# A nanobody interface with protein-L-isoaspartate O-methyltransferase

The target was protein-L-isoaspartate O-methyltransferase from Devosiaceae.

Target sequence: MVDFDRARAVMVDNQVRTCNVTERRLLAVLLSVPRERFVPESRRELAYIDEAIPLTEASAPRYLAAPAPFAKLVQLADIQETERVLDIGAGTGYSTAVLAGLAREVVGVEPDADLAVKARDNLQSLGIENASVVEAGLDAPIKGQGHFDVVILEGAVRNVPESAFLALRDGGRLIALVQEGLTGTAHVFVKVGKDIASRAEFNTSIPPLPVAKAPEQFVF

Starting nanobody, numbered sequentially along the chain: DVQLVESGGGLVQAGGSLRVSCAASGRTSGLDIMGWFRQAPGKEREFVAAIDLSDGSTYYADSVKGRFTISRDSAKNTVYLQMNSLKPEDTAVYYCAAREPNDLIPGRLFYNIHYWGQGTQVTVSS

Every structure here was predicted, and every binding outcome was inferred from those structures rather than measured.

## CDR3 and a neighbouring CDR2 contact

The first mutant changed the binder's tyrosine 111 to phenylalanine in CDR3, where the tyrosine lay against target Ser32, Val33 and Ile128. This was predicted to weaken binding greatly. No reliable complex emerged, suggesting that the hydroxyl mattered, although the contacts did not show why.

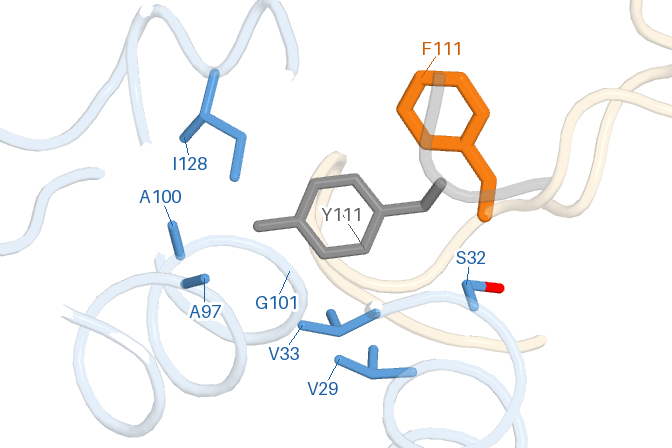
Tyrosine 111 to phenylalanine on the earlier pose, with the old side chain gray, the new one orange and target residues, including Ser32, Val33 and Ile128, blue. Throughout, dashed lines are the polar contacts of just the one model drawn; the discussion ignores those that don't recur across predictions.

The next mutant combined leucine 109 to arginine with tyrosine 111 to asparagine. Leu109 only grazed target Gly127 and Glu129. Predicted binding fell far below that of the starting design. The binder's placement was uncertain, and either substitution could have been responsible.

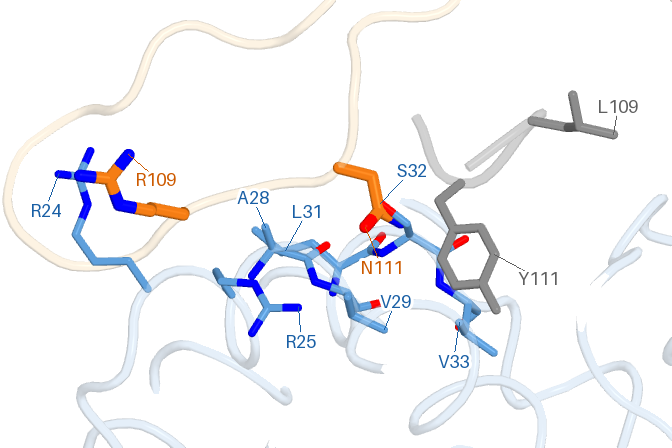
Leucine 109 to arginine and tyrosine 111 to asparagine on the earlier pose, with target Val29, Ser32 and Val33.

Leucine 109 to threonine altered that same light contact alone. It too was predicted to weaken binding sharply. With no dependable pose, the cause remained unclear, though a branch so near the backbone may have distorted the loop.

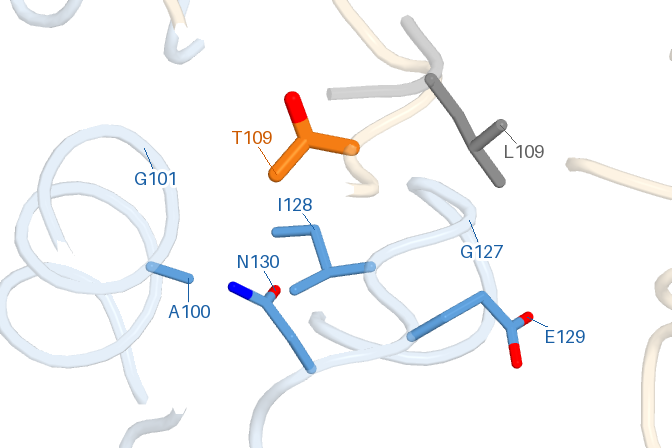
Leucine 109 to threonine, with target Gly127, Ile128 and Glu129.

Leucine 104 to isoleucine reshaped a CDR3 side chain resting on the target's helical Arg24 and Ala28. A large loss of binding was predicted, with no convincing pose. Since these side chains are isomers, shape probably mattered beyond hydrophobicity.

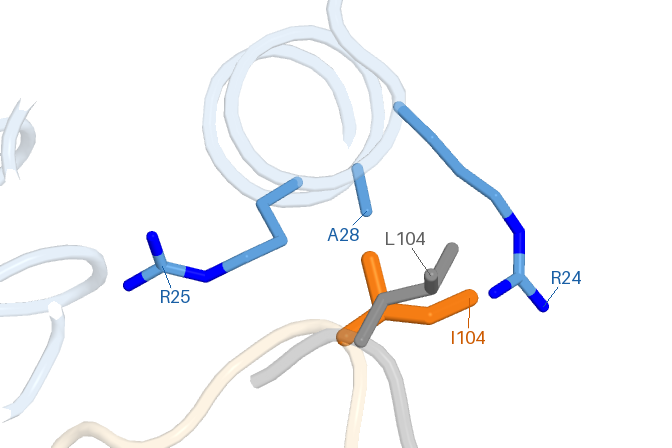
Leucine 104 to isoleucine, with target Arg24, Arg25 and Ala28.

Tyrosine 59 to valine in CDR2 came with arginine 108 to alanine in CDR3. Tyr59 had leaned on target Glu129, while Arg108 hydrogen-bonded to the backbone of target Ala103. Together they were predicted to weaken binding severely. The complex was too uncertain to tell which shortened side chain mattered.

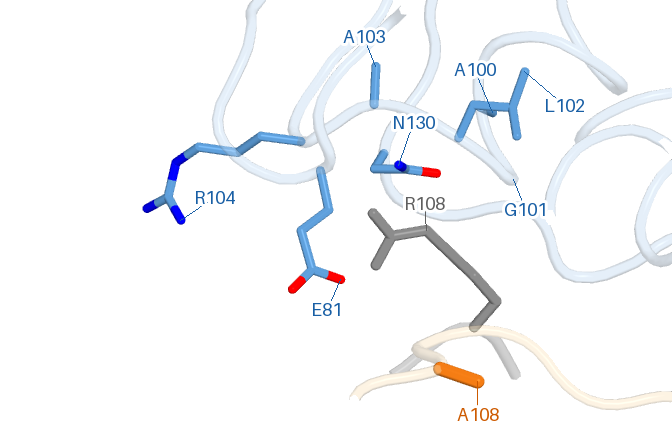
Arginine 108 to alanine on the earlier pose, near target Ala103.

Leucine 109 to arginine was then tried alone, beside target Gly127 and Glu129. Modelled binding was again far weaker, without a settled pose. This substitution was therefore damaging even with Tyr111 intact, perhaps because a long, charged side chain fitted poorly.

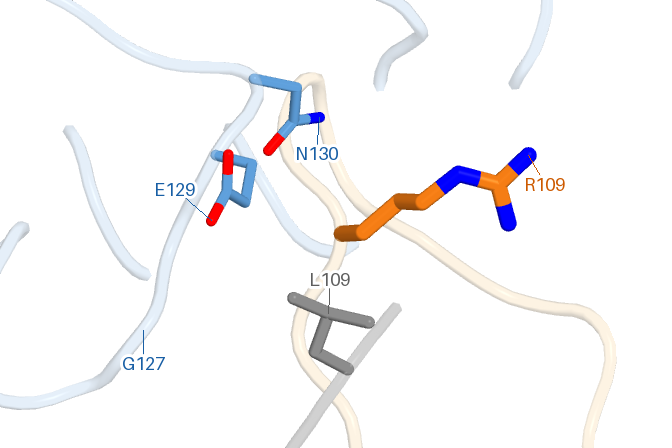
Leucine 109 to arginine on the earlier pose, with target Gly127, Glu129 and Asn130.

Another mutant paired arginine 108 to tyrosine with asparagine 112 to serine. Arg108 had bonded to target Ala103, and Asn112 had just brushed target Ser32. The pair was predicted to weaken binding greatly. No trustworthy contacts emerged; losing the arginine's hydrogen bond was one possible cause.

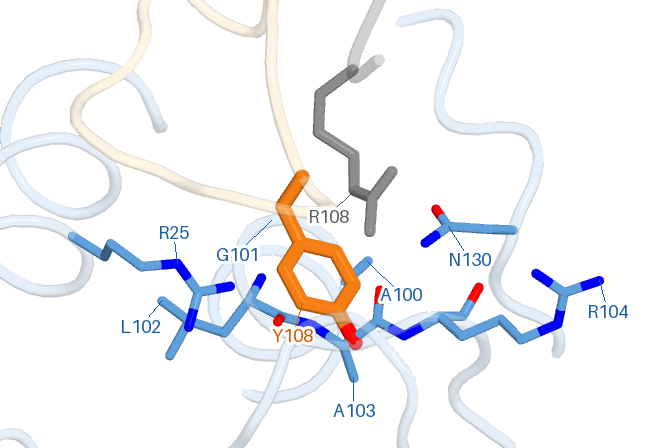
Arginine 108 to tyrosine on the earlier pose, with target Gly101 and Ala103.

Isoleucine 105 to glutamine replaced a CDR3 residue nestled against the target's helical Val29. Predicted binding dropped steeply, and the binder had no clear placement. A polar amide was probably a poor partner for valine.

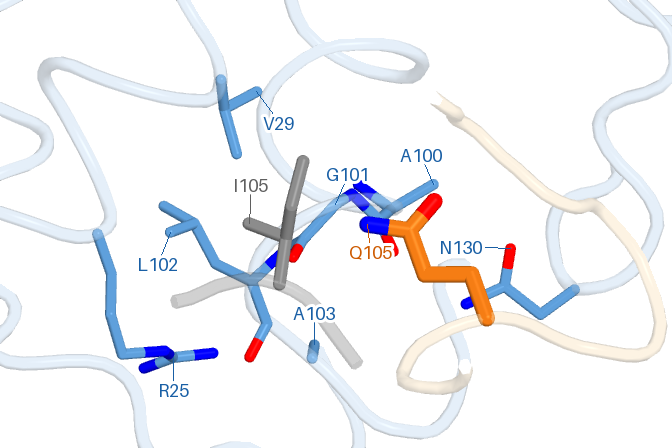
Isoleucine 105 to glutamine on the earlier pose, with target Arg25 and Val29.

Asparagine 112 to lysine changed the residue skimming target Ser32. The prediction was for much weaker binding, with no reliable pose. So faint a contact did not explain the loss, though added length or charge may have interfered.

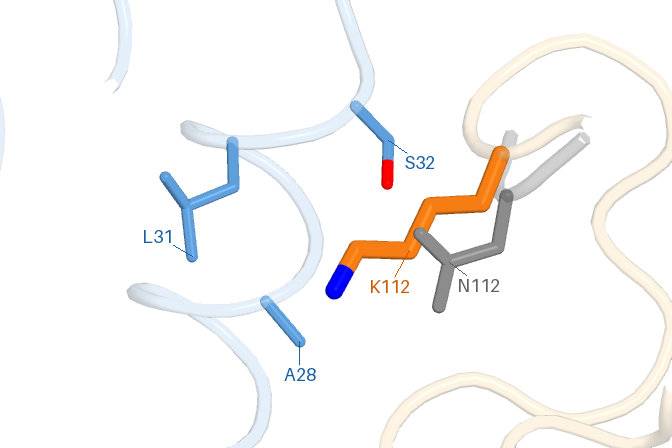
Asparagine 112 to lysine on the earlier pose, with target Ala28, Leu31 and Ser32.

Arginine 108 to glutamine changed only the binder's hydrogen-bond donor to target Ala103. This was predicted to weaken binding markedly, leaving the complex ill-defined. Glutamine can also donate hydrogen bonds, so reach or positive charge may have been what it lacked.

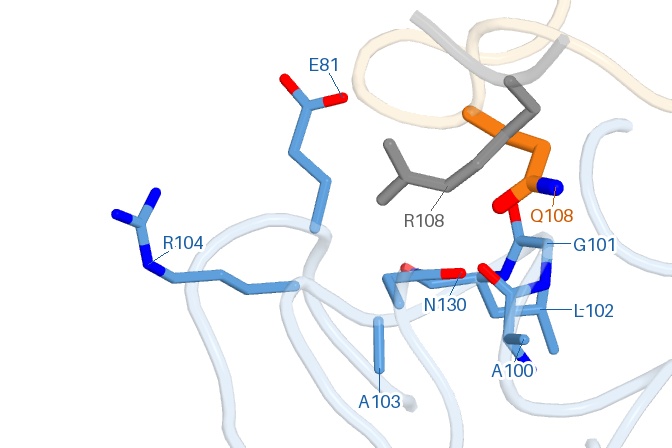
Arginine 108 to glutamine on the earlier pose, with target Glu81 and Ala103.

Isoleucine 105 to phenylalanine put an aromatic ring at the contact with target Val29. Computed binding weakened greatly, and the starting sequence remained the best design so far. No firm pose emerged, but this and the glutamine substitution at 105 suggested a need for a compact aliphatic side chain.

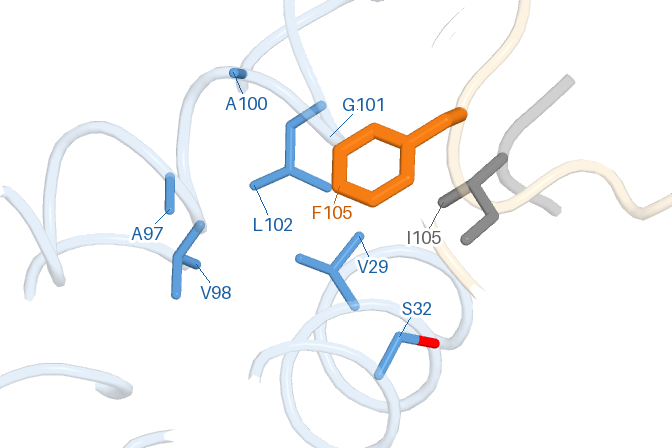
Isoleucine 105 to phenylalanine on the earlier pose, with target Val29 and Ser32.

Leucine 109 to asparagine revisited the glancing contact with target Gly127 and Glu129. It was predicted to strengthen binding, and this mutant became the best design so far. Asn109 hydrogen-bonded to the backbone of target Ala100. Unlike threonine or arginine, asparagine roughly preserves leucine's shape, which may have let it add a polar contact without crowding.

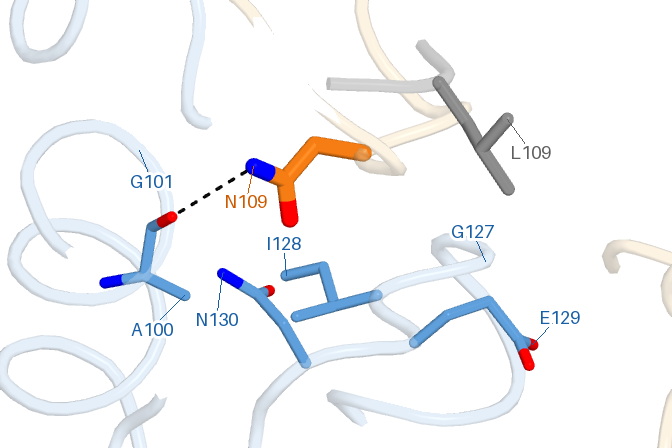
Leucine 109 to asparagine, with target Ala100, Gly127 and Glu129.

On that background, proline 106 to serine was combined with arginine 108 to lysine. Pro106 had grazed target Glu81, while Arg108 by then only brushed target Gly127 and Glu129. Stronger binding was predicted, and both substitutions were kept. Ser106 hydrogen-bonded to the backbone of target Gly101 through its own backbone and its hydroxyl. Lys108 formed a backbone-to-backbone hydrogen bond with target Glu129, although Asn109 lost its bond to target Ala100. Replacing proline frees a backbone NH, which plausibly helped, but neither substitution was tested alone.

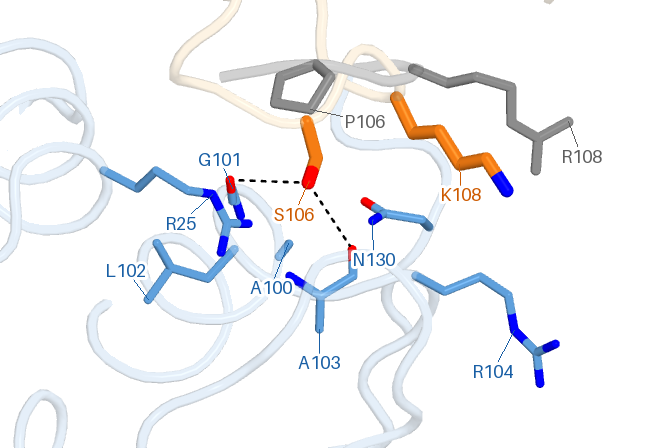
Proline 106 to serine and arginine 108 to lysine, with target Ala100, Gly101 and Asn130.

## CDR2 and CDR1 beside target Glu129

Tyrosine 59 to asparagine removed the CDR2 ring lying against target Glu129. Relative to the best design so far, it was predicted to weaken binding greatly and was discarded. No dependable pose remained. The ring's broad surface probably mattered, consistent with the earlier double mutant containing Val59.

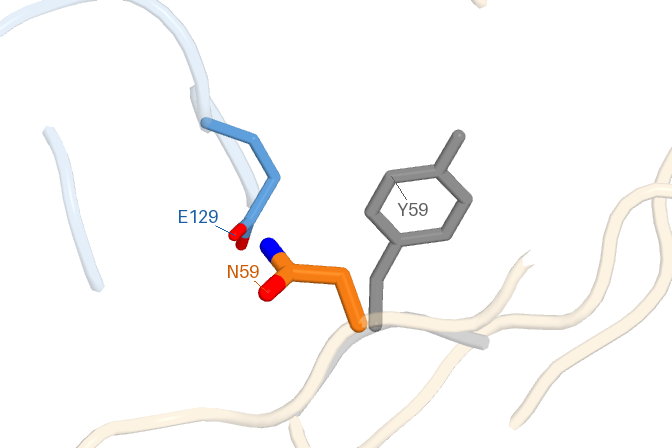
Tyrosine 59 to asparagine on the earlier pose, beside target Glu129.

Isoleucine 33 to lysine changed a CDR1 residue with no consistent target contact. Binding was predicted to strengthen, and the substitution was carried forward. Lys33 formed a salt bridge with target Glu129, the likely source of the gain. Elsewhere, binder Phe47 settled against target Ser125, and binder Tyr59 met target Gly127 and hydrogen-bonded to the backbone of target Ile128. Binder Glu44, Glu46 and Phe110 lost their packing against target Arg37, Ser125 and Gly127, respectively.

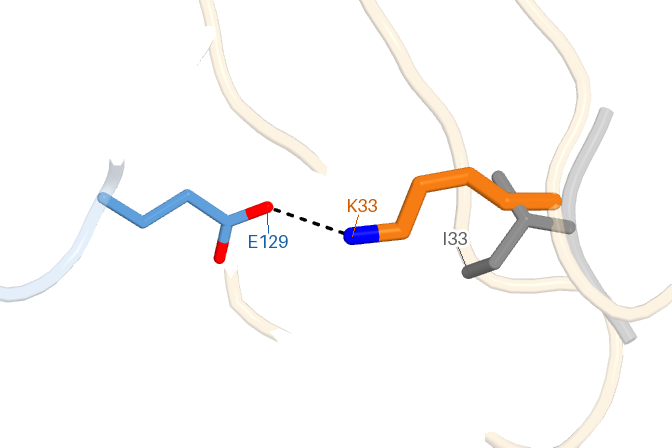
Isoleucine 33 to lysine, beside target Glu129.

## CDR3 between the target's helices and loop

Lysine 108 to tyrosine was paired with tyrosine 111 to aspartate. Besides its backbone bond, Lys108 had rested against target Glu129 and Asn130, while Tyr111 contacted target Ser32, Val33, Leu126 and Ile128. The mutant was predicted to weaken binding severely and was not kept. Its pose was unreliable. A carboxylate probably suited that largely hydrophobic patch poorly, but the two effects could not be separated.

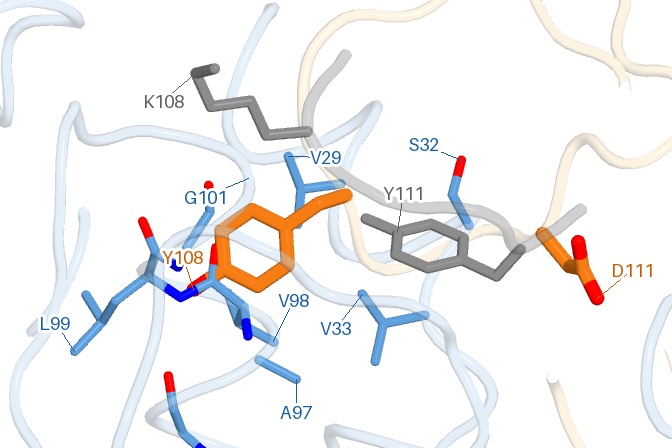
Lysine 108 to tyrosine and tyrosine 111 to aspartate on the earlier pose, with target Val29, Ser32 and Val33.

## The whole interface

The best design overall carried isoleucine 33 to lysine, proline 106 to serine, arginine 108 to lysine and leucine 109 to asparagine. Together these were predicted to strengthen binding greatly over the start, with a confidently modelled interface.

Final sequence: DVQLVESGGGLVQAGGSLRVSCAASGRTSGLDKMGWFRQAPGKEREFVAAIDLSDGSTYYADSVKGRFTISRDSAKNTVYLQMNSLKPEDTAVYYCAAREPNDLISGKNFYNIHYWGQGTQVTVSS

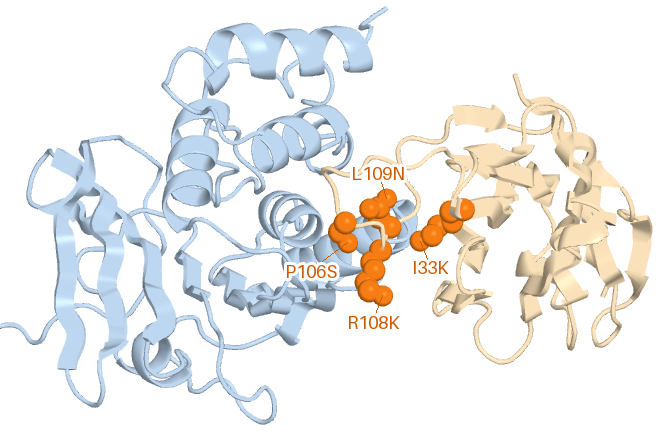
The final complex, with the target pale blue, the binder pale orange and the substituted side chains as orange spheres.

Against the target's helical surface from Arg24 to Ser32, the predictions favored leucine at binder position 104, isoleucine at 105, and asparagine at 112, which ended up hydrogen-bonded to target Ser32. Tyrosine at 111 bridged that region and target Leu126 and Ile128. Serine at 106, introduced with lysine at 108, supplied hydrogen bonds to target Gly101.

Along target Gln124 to Asn130, they favored a positive charge at binder position 33, tyrosine at 59, a long basic residue at 108, and asparagine at 109, which finally rested against target Ile128. The binder's Phe110 backbone and framework Phe47 and Asp62 also engaged this stretch, and its Glu44 paired with target Arg44, but these positions were never varied.

The predictions argued against removing either tyrosine, placing glutamine or phenylalanine at 105, using glutamine at 108 or threonine at 109, and adding long basic side chains at 109 or 112. Even conservative substitutions at 104 and 111 were predicted to weaken binding greatly.